Mutating a minibinder against a uracil-DNA glycosylase-like protein

The target was a uracil-DNA glycosylase-like domain-containing protein from Pseudomonadota, possibly a single domain of it.

Target sequence: MLEEGFPCSANPDAKVLILGSMPGRKSLDEQQYYAHPRNAFWPIMASLFEFSADIDYEKRLGMLRSNGIALWDVARQCIRPGSLDAAIRLPSVITNDFTAFFDTHPQIRAVCFNGRKAADLYQRRVIPELALNQTQLPLYPLPSTSPTHAAISFDSKLAQWRTILDIL

Starting design: QVFSEEELKEMLQLFLNFLKNLFDVDPEEEAKLSPEEREIVSAVMEERAARRIARFQAAMQEQFRLREEARQQ

The predicted pose of the binder on its target:
């Protein structure tokens, strides 16, 4: 009934935290962030940080970490019938420990959200638990990379995701 | 000890934020829960409330610490 998210991928000197809401079905099945072959996340990261999206998963994570990117999700556990973001039972959400994360990654300059659900969960379930100074981090909602978010072209999503390069 | 007007406003704001966050329950979301889901959610809400109480206590302790530092100047 409760689904479990992934551990954070971050170096101690990370500058930007990217958050999804909770891993999708394909990501859970493969135990890899953004594993659905039609998810635009890795093609976008590959374009921003100039690597091939076809390199091995662990090397892709390494490219993100070396460029100052911390990768995680808002929810550590939640009830989500069918593993769909729209089905998340909001009262069931147990968040990851962001207070501890920000304490151990003091160089984080901003939080970027992969989609509105992640931003909404962070606002509702994380911000009330943060220390006052931690609530002052800039927050940047970005268009979802999910294949179900088809209203915006890849190039348009990439243009908005380039905001990360200005923060780094 | 008598708190200044500014200190009282800050403490009141902390208390109001605590109350708002403690009782942030969406009836429409609660109504969607099955009996099994409700049992799980009840445990989650108890843990969330306990964390918010601890965080409010820590914030109040920090306000008293800052007042003591200012008084020594």
């Amino acid at each position: 009934m409760l689904e479990e998210g992934f551990p954070c991928s971050a170096n101690p000197d990370a500058k930007v935290l990217i958050l999804g809401s909770m891993p999708g079905r394909k990501s859970l099945d493969e135990q890899q962030y953004y594993a659905h072959p039609r998810n635009a996340f890795w093609p976008i990261m590959a374009s921003l940080f100039e690597f091939s999206a076809d390199i091995d998963y662990e090397k892709r994570l390494g490219m993100l970490r070396s460029n100052g990117i911390a990768l995680w999700d808002v929810a550590r556990q939640c009830i989500r019938p069918g593993s769909l973001d729209a089905a998340i039972r909001l009262p069931s959400v147990i968040t990851n420990d962001f207070t501890a994360f920000f304490d151990t990654h003091p160089q984080i300059r901003a939080v970027c959200f992969n989609g509105r659900k992640a931003a909404d969960l962070y606002q509702r379930r994380v911000i009330p638990e943060l220390a006052l100074n931690q609530t002052q981090l800039p927050l940047y909602p970005l268009p979802s990379t999910s294949p179900t978010h088809a209203a915006i072209s890849f190039d348009s999503k990439l243009a908005q995701w380039r905001t990360i390069l200005d923060i780094l | 000890q008598v708190f200044s007007e500014e200190e009282l406003k800050e403490m009141l704001q902390l208390f109001l934020n605590f109350l708002k966050n403690l009782f942030d329950v969406d009836p429409e979301e609660e109504a969607k829960l099955s009996p099994e889901e409700r049992e799980i959610v009840s445990a989650v809400m108890e843990e969330r409330a306990a964390r918010r109480i601890a965080r409010f206590q820590a914030a109040m302790q920090e306000q008293f610490r800052l007042r003591e530092e200012a008084r020594q100047q």

The starting design, a minibinder of 73 residues, had no reliably predicted position on the target. All structures and changes in binding described here were computed from modelled interfaces, and none was measured. Each variant was built on the best design up to that point, called the current lead, and compared with it. Mutations always refer to the binder.

1. With p.Ser4Thr, p.Glu10Asn, p.Val44Ala and p.Arg52Tyr, predicted binding was stronger. The binder now took a defined position, with two of the new residues presented by helix 3: Ala44 lay against target Ser92 and Ile94, and Tyr52 against target Glu129. Thr4, in a binder loop, and Asn10, in helix 1, made no consistent contact. A small alanine may have let the helix approach more closely, although no mutation was tested separately. All four were carried forward in the current lead.

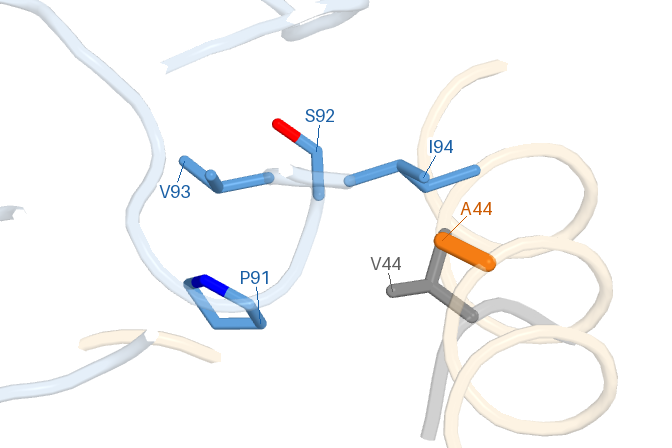
Binder p.Val44Ala beside target Pro91, Ser92, Val93 and Ile94, with the old side chain gray, the new one orange and target residues blue. Dashes in these pictures mark polar contacts in a single prediction; a bond that most other predictions lack is treated as absent in the text.

2. The variant combining p.Val25Phe, p.Leu33Lys, p.Arg51Leu and p.Arg55Ser ranked far lower and was dropped. In the current lead, loop residues Val25 and Leu33 respectively grazed target Pro91 and rested on target Arg89. On helix 3, Arg51 hydrogen-bonded to target Thr95 and formed a salt bridge with Glu129, while binder Arg55 paired with target Asp97 and lay against Thr99. The variant could not be placed reliably, plausibly because neither leucine nor serine supplies a positive charge for those acids.

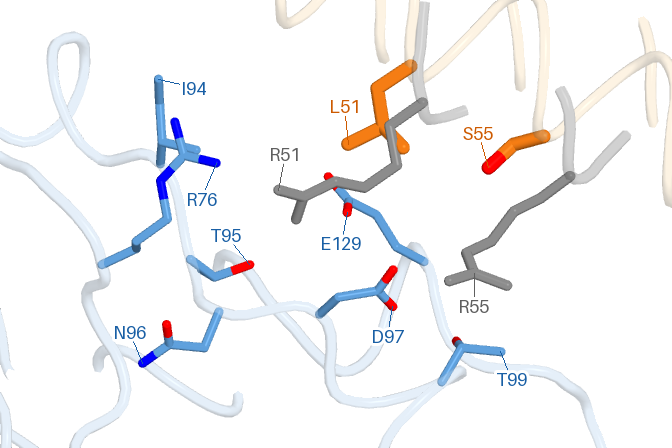
Binder p.Arg51Leu and p.Arg55Ser, overlaid on the current lead's pose, near target Thr95, Asp97, Thr99 and Glu129.

3. Together, p.Glu37Leu, p.Val41Ala and p.Arg48Lys were computed to be highly unfavorable, and the current lead stayed. All three sat on helix 3, where Glu37 had touched target Ile79, Val41 had met target Pro91 and Ser92, and Arg48 had lain against target Arg125 despite their like charges. No dependable binding arrangement remained, so the contacts could not show which mutation was responsible.

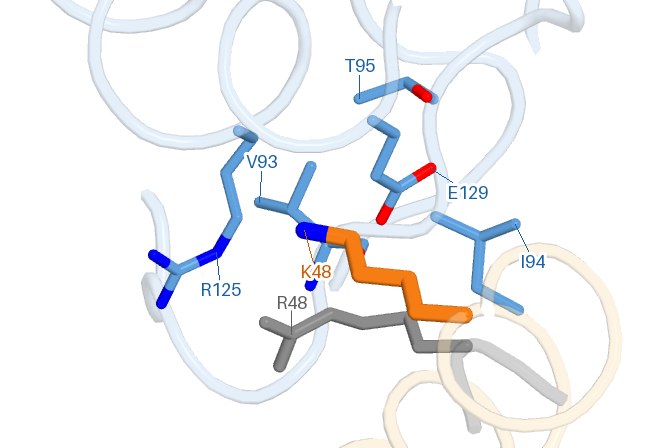
Binder p.Arg48Lys, overlaid on the current lead's pose, near target Ile94, Thr95 and Arg125.

4. On its own, p.Arg51Ala weakened predicted binding and was not kept. Although close to the positive target Arg76, the arginine had bridged to target Glu129 and hydrogen-bonded to Thr95, including its backbone. Alanine can do neither, and the binder lost its defined position. This suggested that those polar bonds outweighed any nearby repulsion.

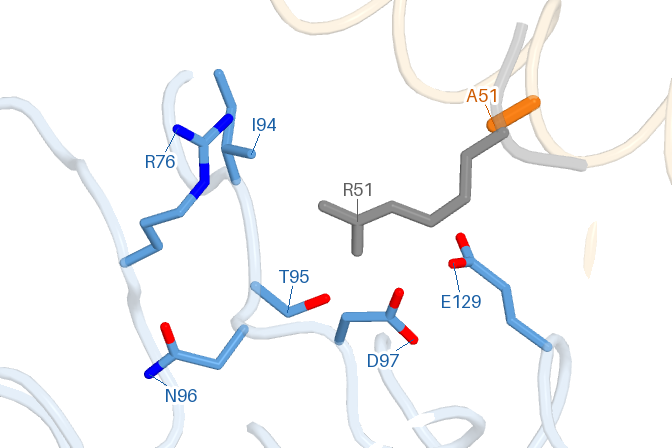
Binder p.Arg51Ala among target Arg76, Thr95, Asp97 and Glu129.

5. A variant carrying p.Glu29Ile, p.Lys32Trp and p.Arg48Gln was expected to be a weaker binder and was set aside. In helix 2, Glu29 had brushed target Leu90 and Pro91, and Lys32 had just reached target Arg89. Replacing these charged residues with bulky hydrophobic ones may have suited the edge of the interface poorly. Glutamine at 48 removed a like charge beside target Arg125, but its own effect could not be separated, and the variant's placement was uncertain.

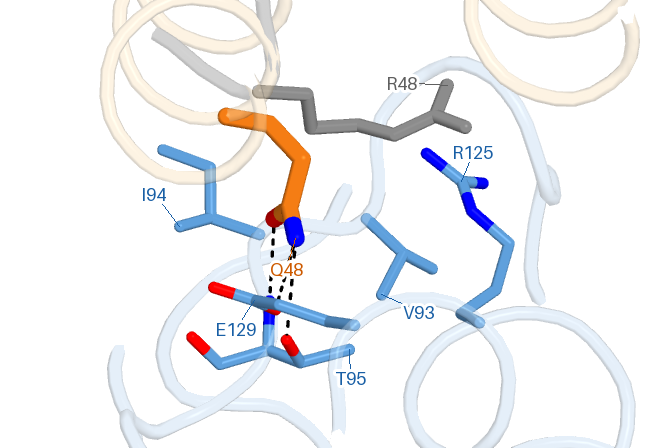
Binder p.Arg48Gln near target Val93, Thr95 and Arg125.

6. After p.Glu29Pro, p.Arg51Glu and p.Arg55Asn, the modelled interface deteriorated sharply, leaving the current lead in place. The complex no longer had a clear geometry. Position 51 now carried the same charge as its former partner, target Glu129, and neutral Asn55 could not form a salt bridge with target Asp97. Proline may also have disturbed helix 2.

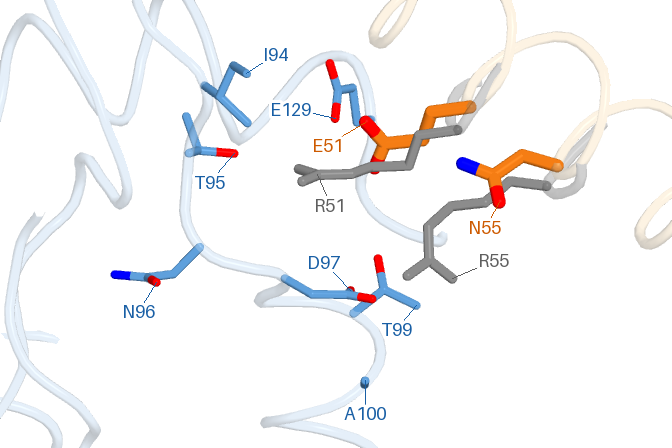
Binder p.Arg51Glu and p.Arg55Asn, overlaid on the current lead's pose, near target Thr95, Asp97 and Glu129.

7. The single mutation p.Tyr52Gln ranked about the same and was not adopted. Tyrosine had rested against target Glu129, whereas glutamine only skimmed it and Pro128. Elsewhere, binder Asn21 gained contact with target Pro128, and binder Arg55 hydrogen-bonded to the backbone of target Glu129. These gains may have offset the loss of the ring.

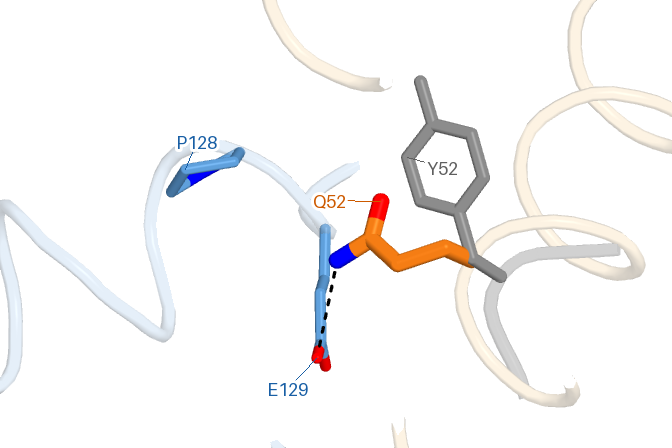
Binder p.Tyr52Gln beside target Pro128 and Glu129.

8. Predicted binding was weaker with p.Arg55Tyr, which was discarded. Arginine had paired with target Asp97 and leaned on Thr99, and with tyrosine the binder found no settled position. A large but neutral side chain apparently could not stand in for a flexible, positive one at this acidic site.

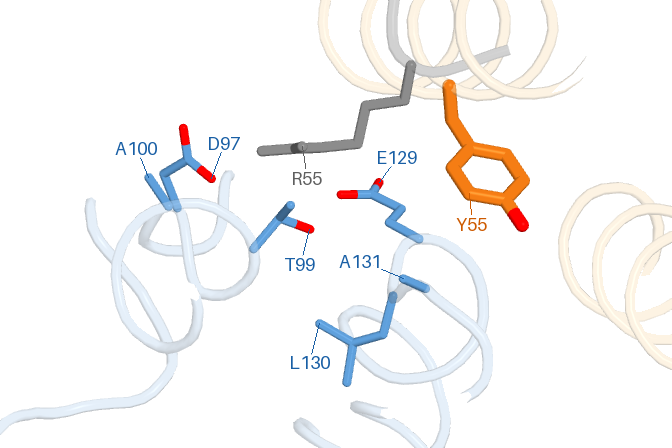
Binder p.Arg55Tyr near target Asp97, Thr99 and Glu129.

9. Tested alone, p.Glu29Phe was computed to be unfavorable, so glutamate stayed. It had touched target Leu90 and Pro91 only lightly, yet the variant could not be positioned with confidence. Such marginal contacts did not explain the result.

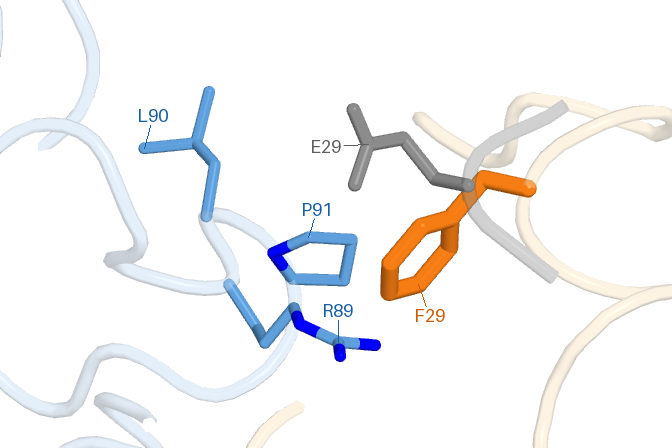
Binder p.Glu29Phe beside target Arg89, Leu90 and Pro91.

10. The combination of p.Glu37Phe, p.Met45Arg and p.Arg51Lys ranked far lower and was abandoned. Binder Glu37 had lain on target Ile79 and binder Met45 had grazed target Pro91, but the variant had no trustworthy placement. Lysine preserved the charge at 51 without arginine's branched set of hydrogen-bond donors, which may have mattered at target Thr95. Either accompanying mutation could also have caused the loss.

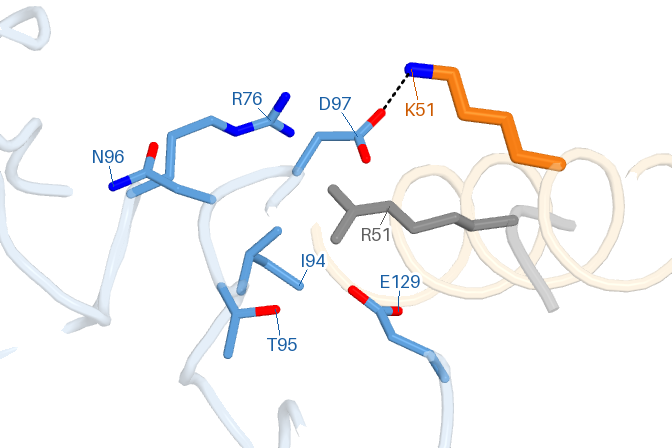
Binder p.Arg51Lys among target Arg76, Thr95, Asn96 and Glu129.

11. With p.Phe18Tyr, the modelled interface improved, and this variant became the current lead. Phenylalanine in helix 1 had made no lasting contact. Tyrosine settled against target Pro128 and Glu129 and hydrogen-bonded to the latter. Since the two side chains differ only by a hydroxyl, that group probably helped bring helix 1 into the interface.

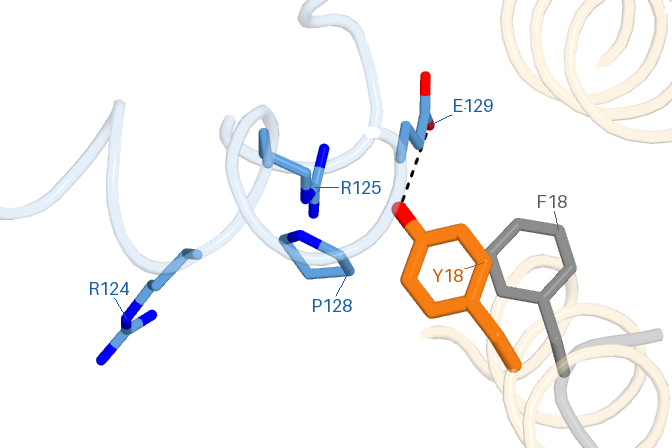
Binder p.Phe18Tyr near target Arg125, Pro128 and Glu129.

12. Introducing p.Val41Ala, p.Arg48Gln and p.Arg55Lys made predicted binding much stronger, and all three entered the current lead. Ala41 kept the contacts with target Pro91 and Ser92. Gln48 exchanged a like-charge contact with target Arg125 for a hydrogen bond to the backbone of Thr95. Lys55 retained the salt bridges that arginine by then made with target Asp97 and Glu129, while adding a hydrogen bond to Thr99 and close contact with Thr99 and Glu129. Binder Leu22 and Met45 settled onto target Arg125 and Pro91, respectively, and binder Arg51 bonded to the backbone of target Asn96, although binder Glu29 left target Pro91. Less bulk and less repulsion may together have seated helix 3 better. Both p.Val41Ala and p.Arg48Gln had appeared in lower-ranking variants, a reminder that a group's outcome is no verdict on each member.

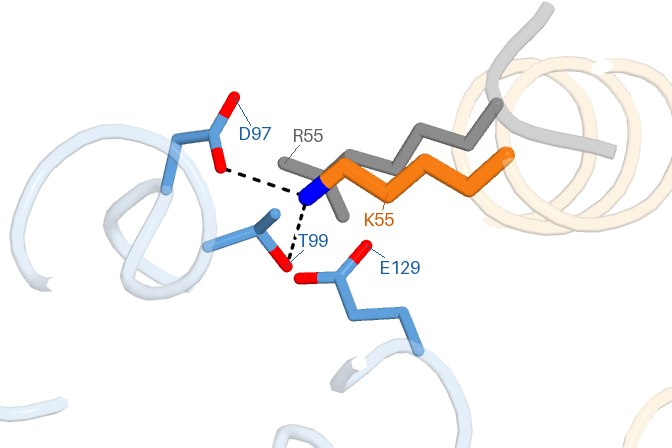
Binder p.Arg55Lys with target Asp97, Thr99 and Glu129.

13. The variant with p.Val2Gly, p.Glu30Ile and p.Ala59Ser was expected to be a much weaker binder and was not retained. Positions 2 and 59 had no stable target contact before or after. In helix 2, Ile30 reached target Pro91, which Glu30 had not, and binder Glu29 and Leu33 joined it there. Meanwhile, binder Leu22, Val25 and Lys32 lost their respective contacts with target Arg125, Pro91 and Arg89. The new hydrophobic contact may thus have come with a less favorable seating.

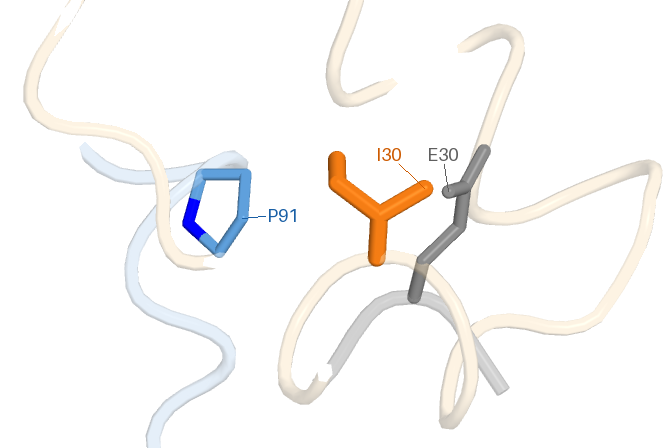
Binder p.Glu30Ile beside target Pro91.

14. The modelled interface deteriorated with p.Phe15Thr, p.Glu30Ile and p.Leu33Met, and the current lead stood. Positions 15 and 30 made no steady contact in either design, and Met33 rested on target Arg89 as leucine had. Binder Arg51 lost its bond to the backbone of target Asn96, while binder Tyr52 switched its backbone partner from target Arg125 to Pro128. The cause may have been indirect, such as altered packing within the binder once helix 1 lost a phenylalanine.

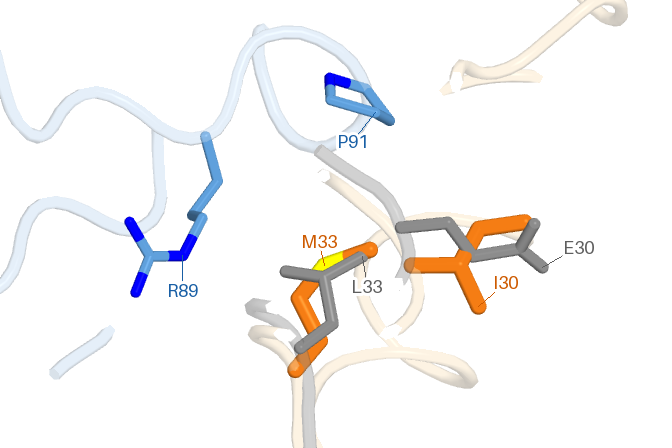
Binder p.Leu33Met and p.Glu30Ile near target Arg89 and Pro91.

15. Combining p.Tyr18Phe, p.Gln48Arg, p.Tyr52Arg and p.Gln57Lys gave a variant that ranked lower and was not kept. Phe18 lost touch with target Pro128, and position 57 remained without a steady partner. Arg48 bonded to the backbone of target Pro91 and Val93 instead of Thr95. Arg52 gained a salt bridge with target Glu129 but gave up tyrosine's contact with Pro128 and its bond to the Arg125 backbone. Other contacts shifted too, including a new salt bridge from binder Asp26 to target Arg124. Both new arginines lay near target Arg125, so repulsion and lost packing may have outweighed the gains.

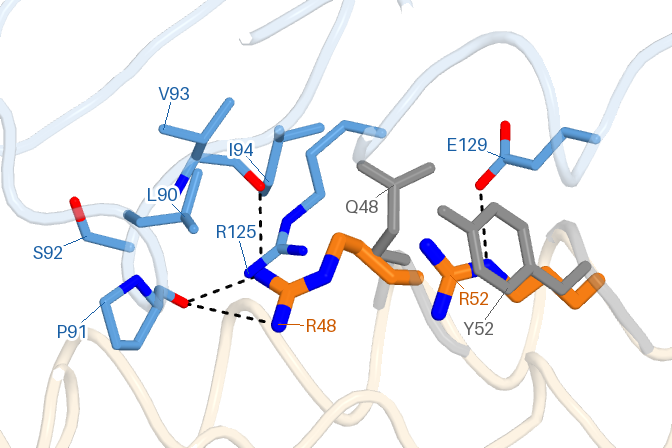
Binder p.Gln48Arg and p.Tyr52Arg near target Pro91, Val93, Arg125 and Glu129.

The best design overall was variant 12, which ranked far above the start and had a confidently predicted interface. It carried p.Ser4Thr, p.Glu10Asn, p.Phe18Tyr, p.Val41Ala, p.Val44Ala, p.Arg48Gln, p.Arg52Tyr and p.Arg55Lys.

Final design: QVFTEEELKNMLQLFLNYLKNLFDVDPEEEAKLSPEEREIASAAMEEQAARYIAKFQAAMQEQFRLREEARQQ

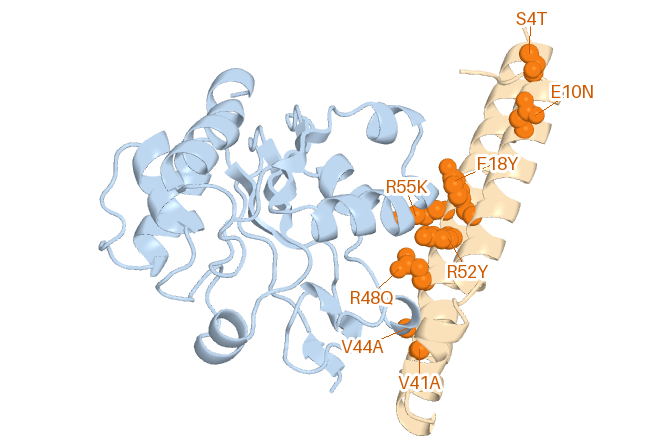
The whole final complex, with the target pale blue, the binder pale orange and side chains that differ from the start as orange spheres.

The predictions favored an interface carried by binder helix 3, with positive side chains facing the target's acids. Binder Arg51 linked target Thr95, Asn96 and Glu129, and binder Lys55 engaged target Asp97, Thr99 and Glu129. In combination with other mutations, they also favored small residues at 41 and 44 against target Pro91, Ser92 and Ile94, and a neutral hydrogen-bonding residue at 48. Binder Glu37 and Ile40 covered target Ile79, and binder Glu47 paired with target Arg76.

Near target Pro128, the predictions preferred tyrosine to phenylalanine at binder position 18, while position 52 accepted tyrosine or glutamine. Binder Leu22, Val25, Lys32 and Leu33 supplied flanking contacts. The changes to avoid were removing the positive charge at 51 or 55 and placing phenylalanine at 29. On the less certain evidence of grouped mutations, the predictions also disfavored isoleucine at 30 and arginines close to target Arg125.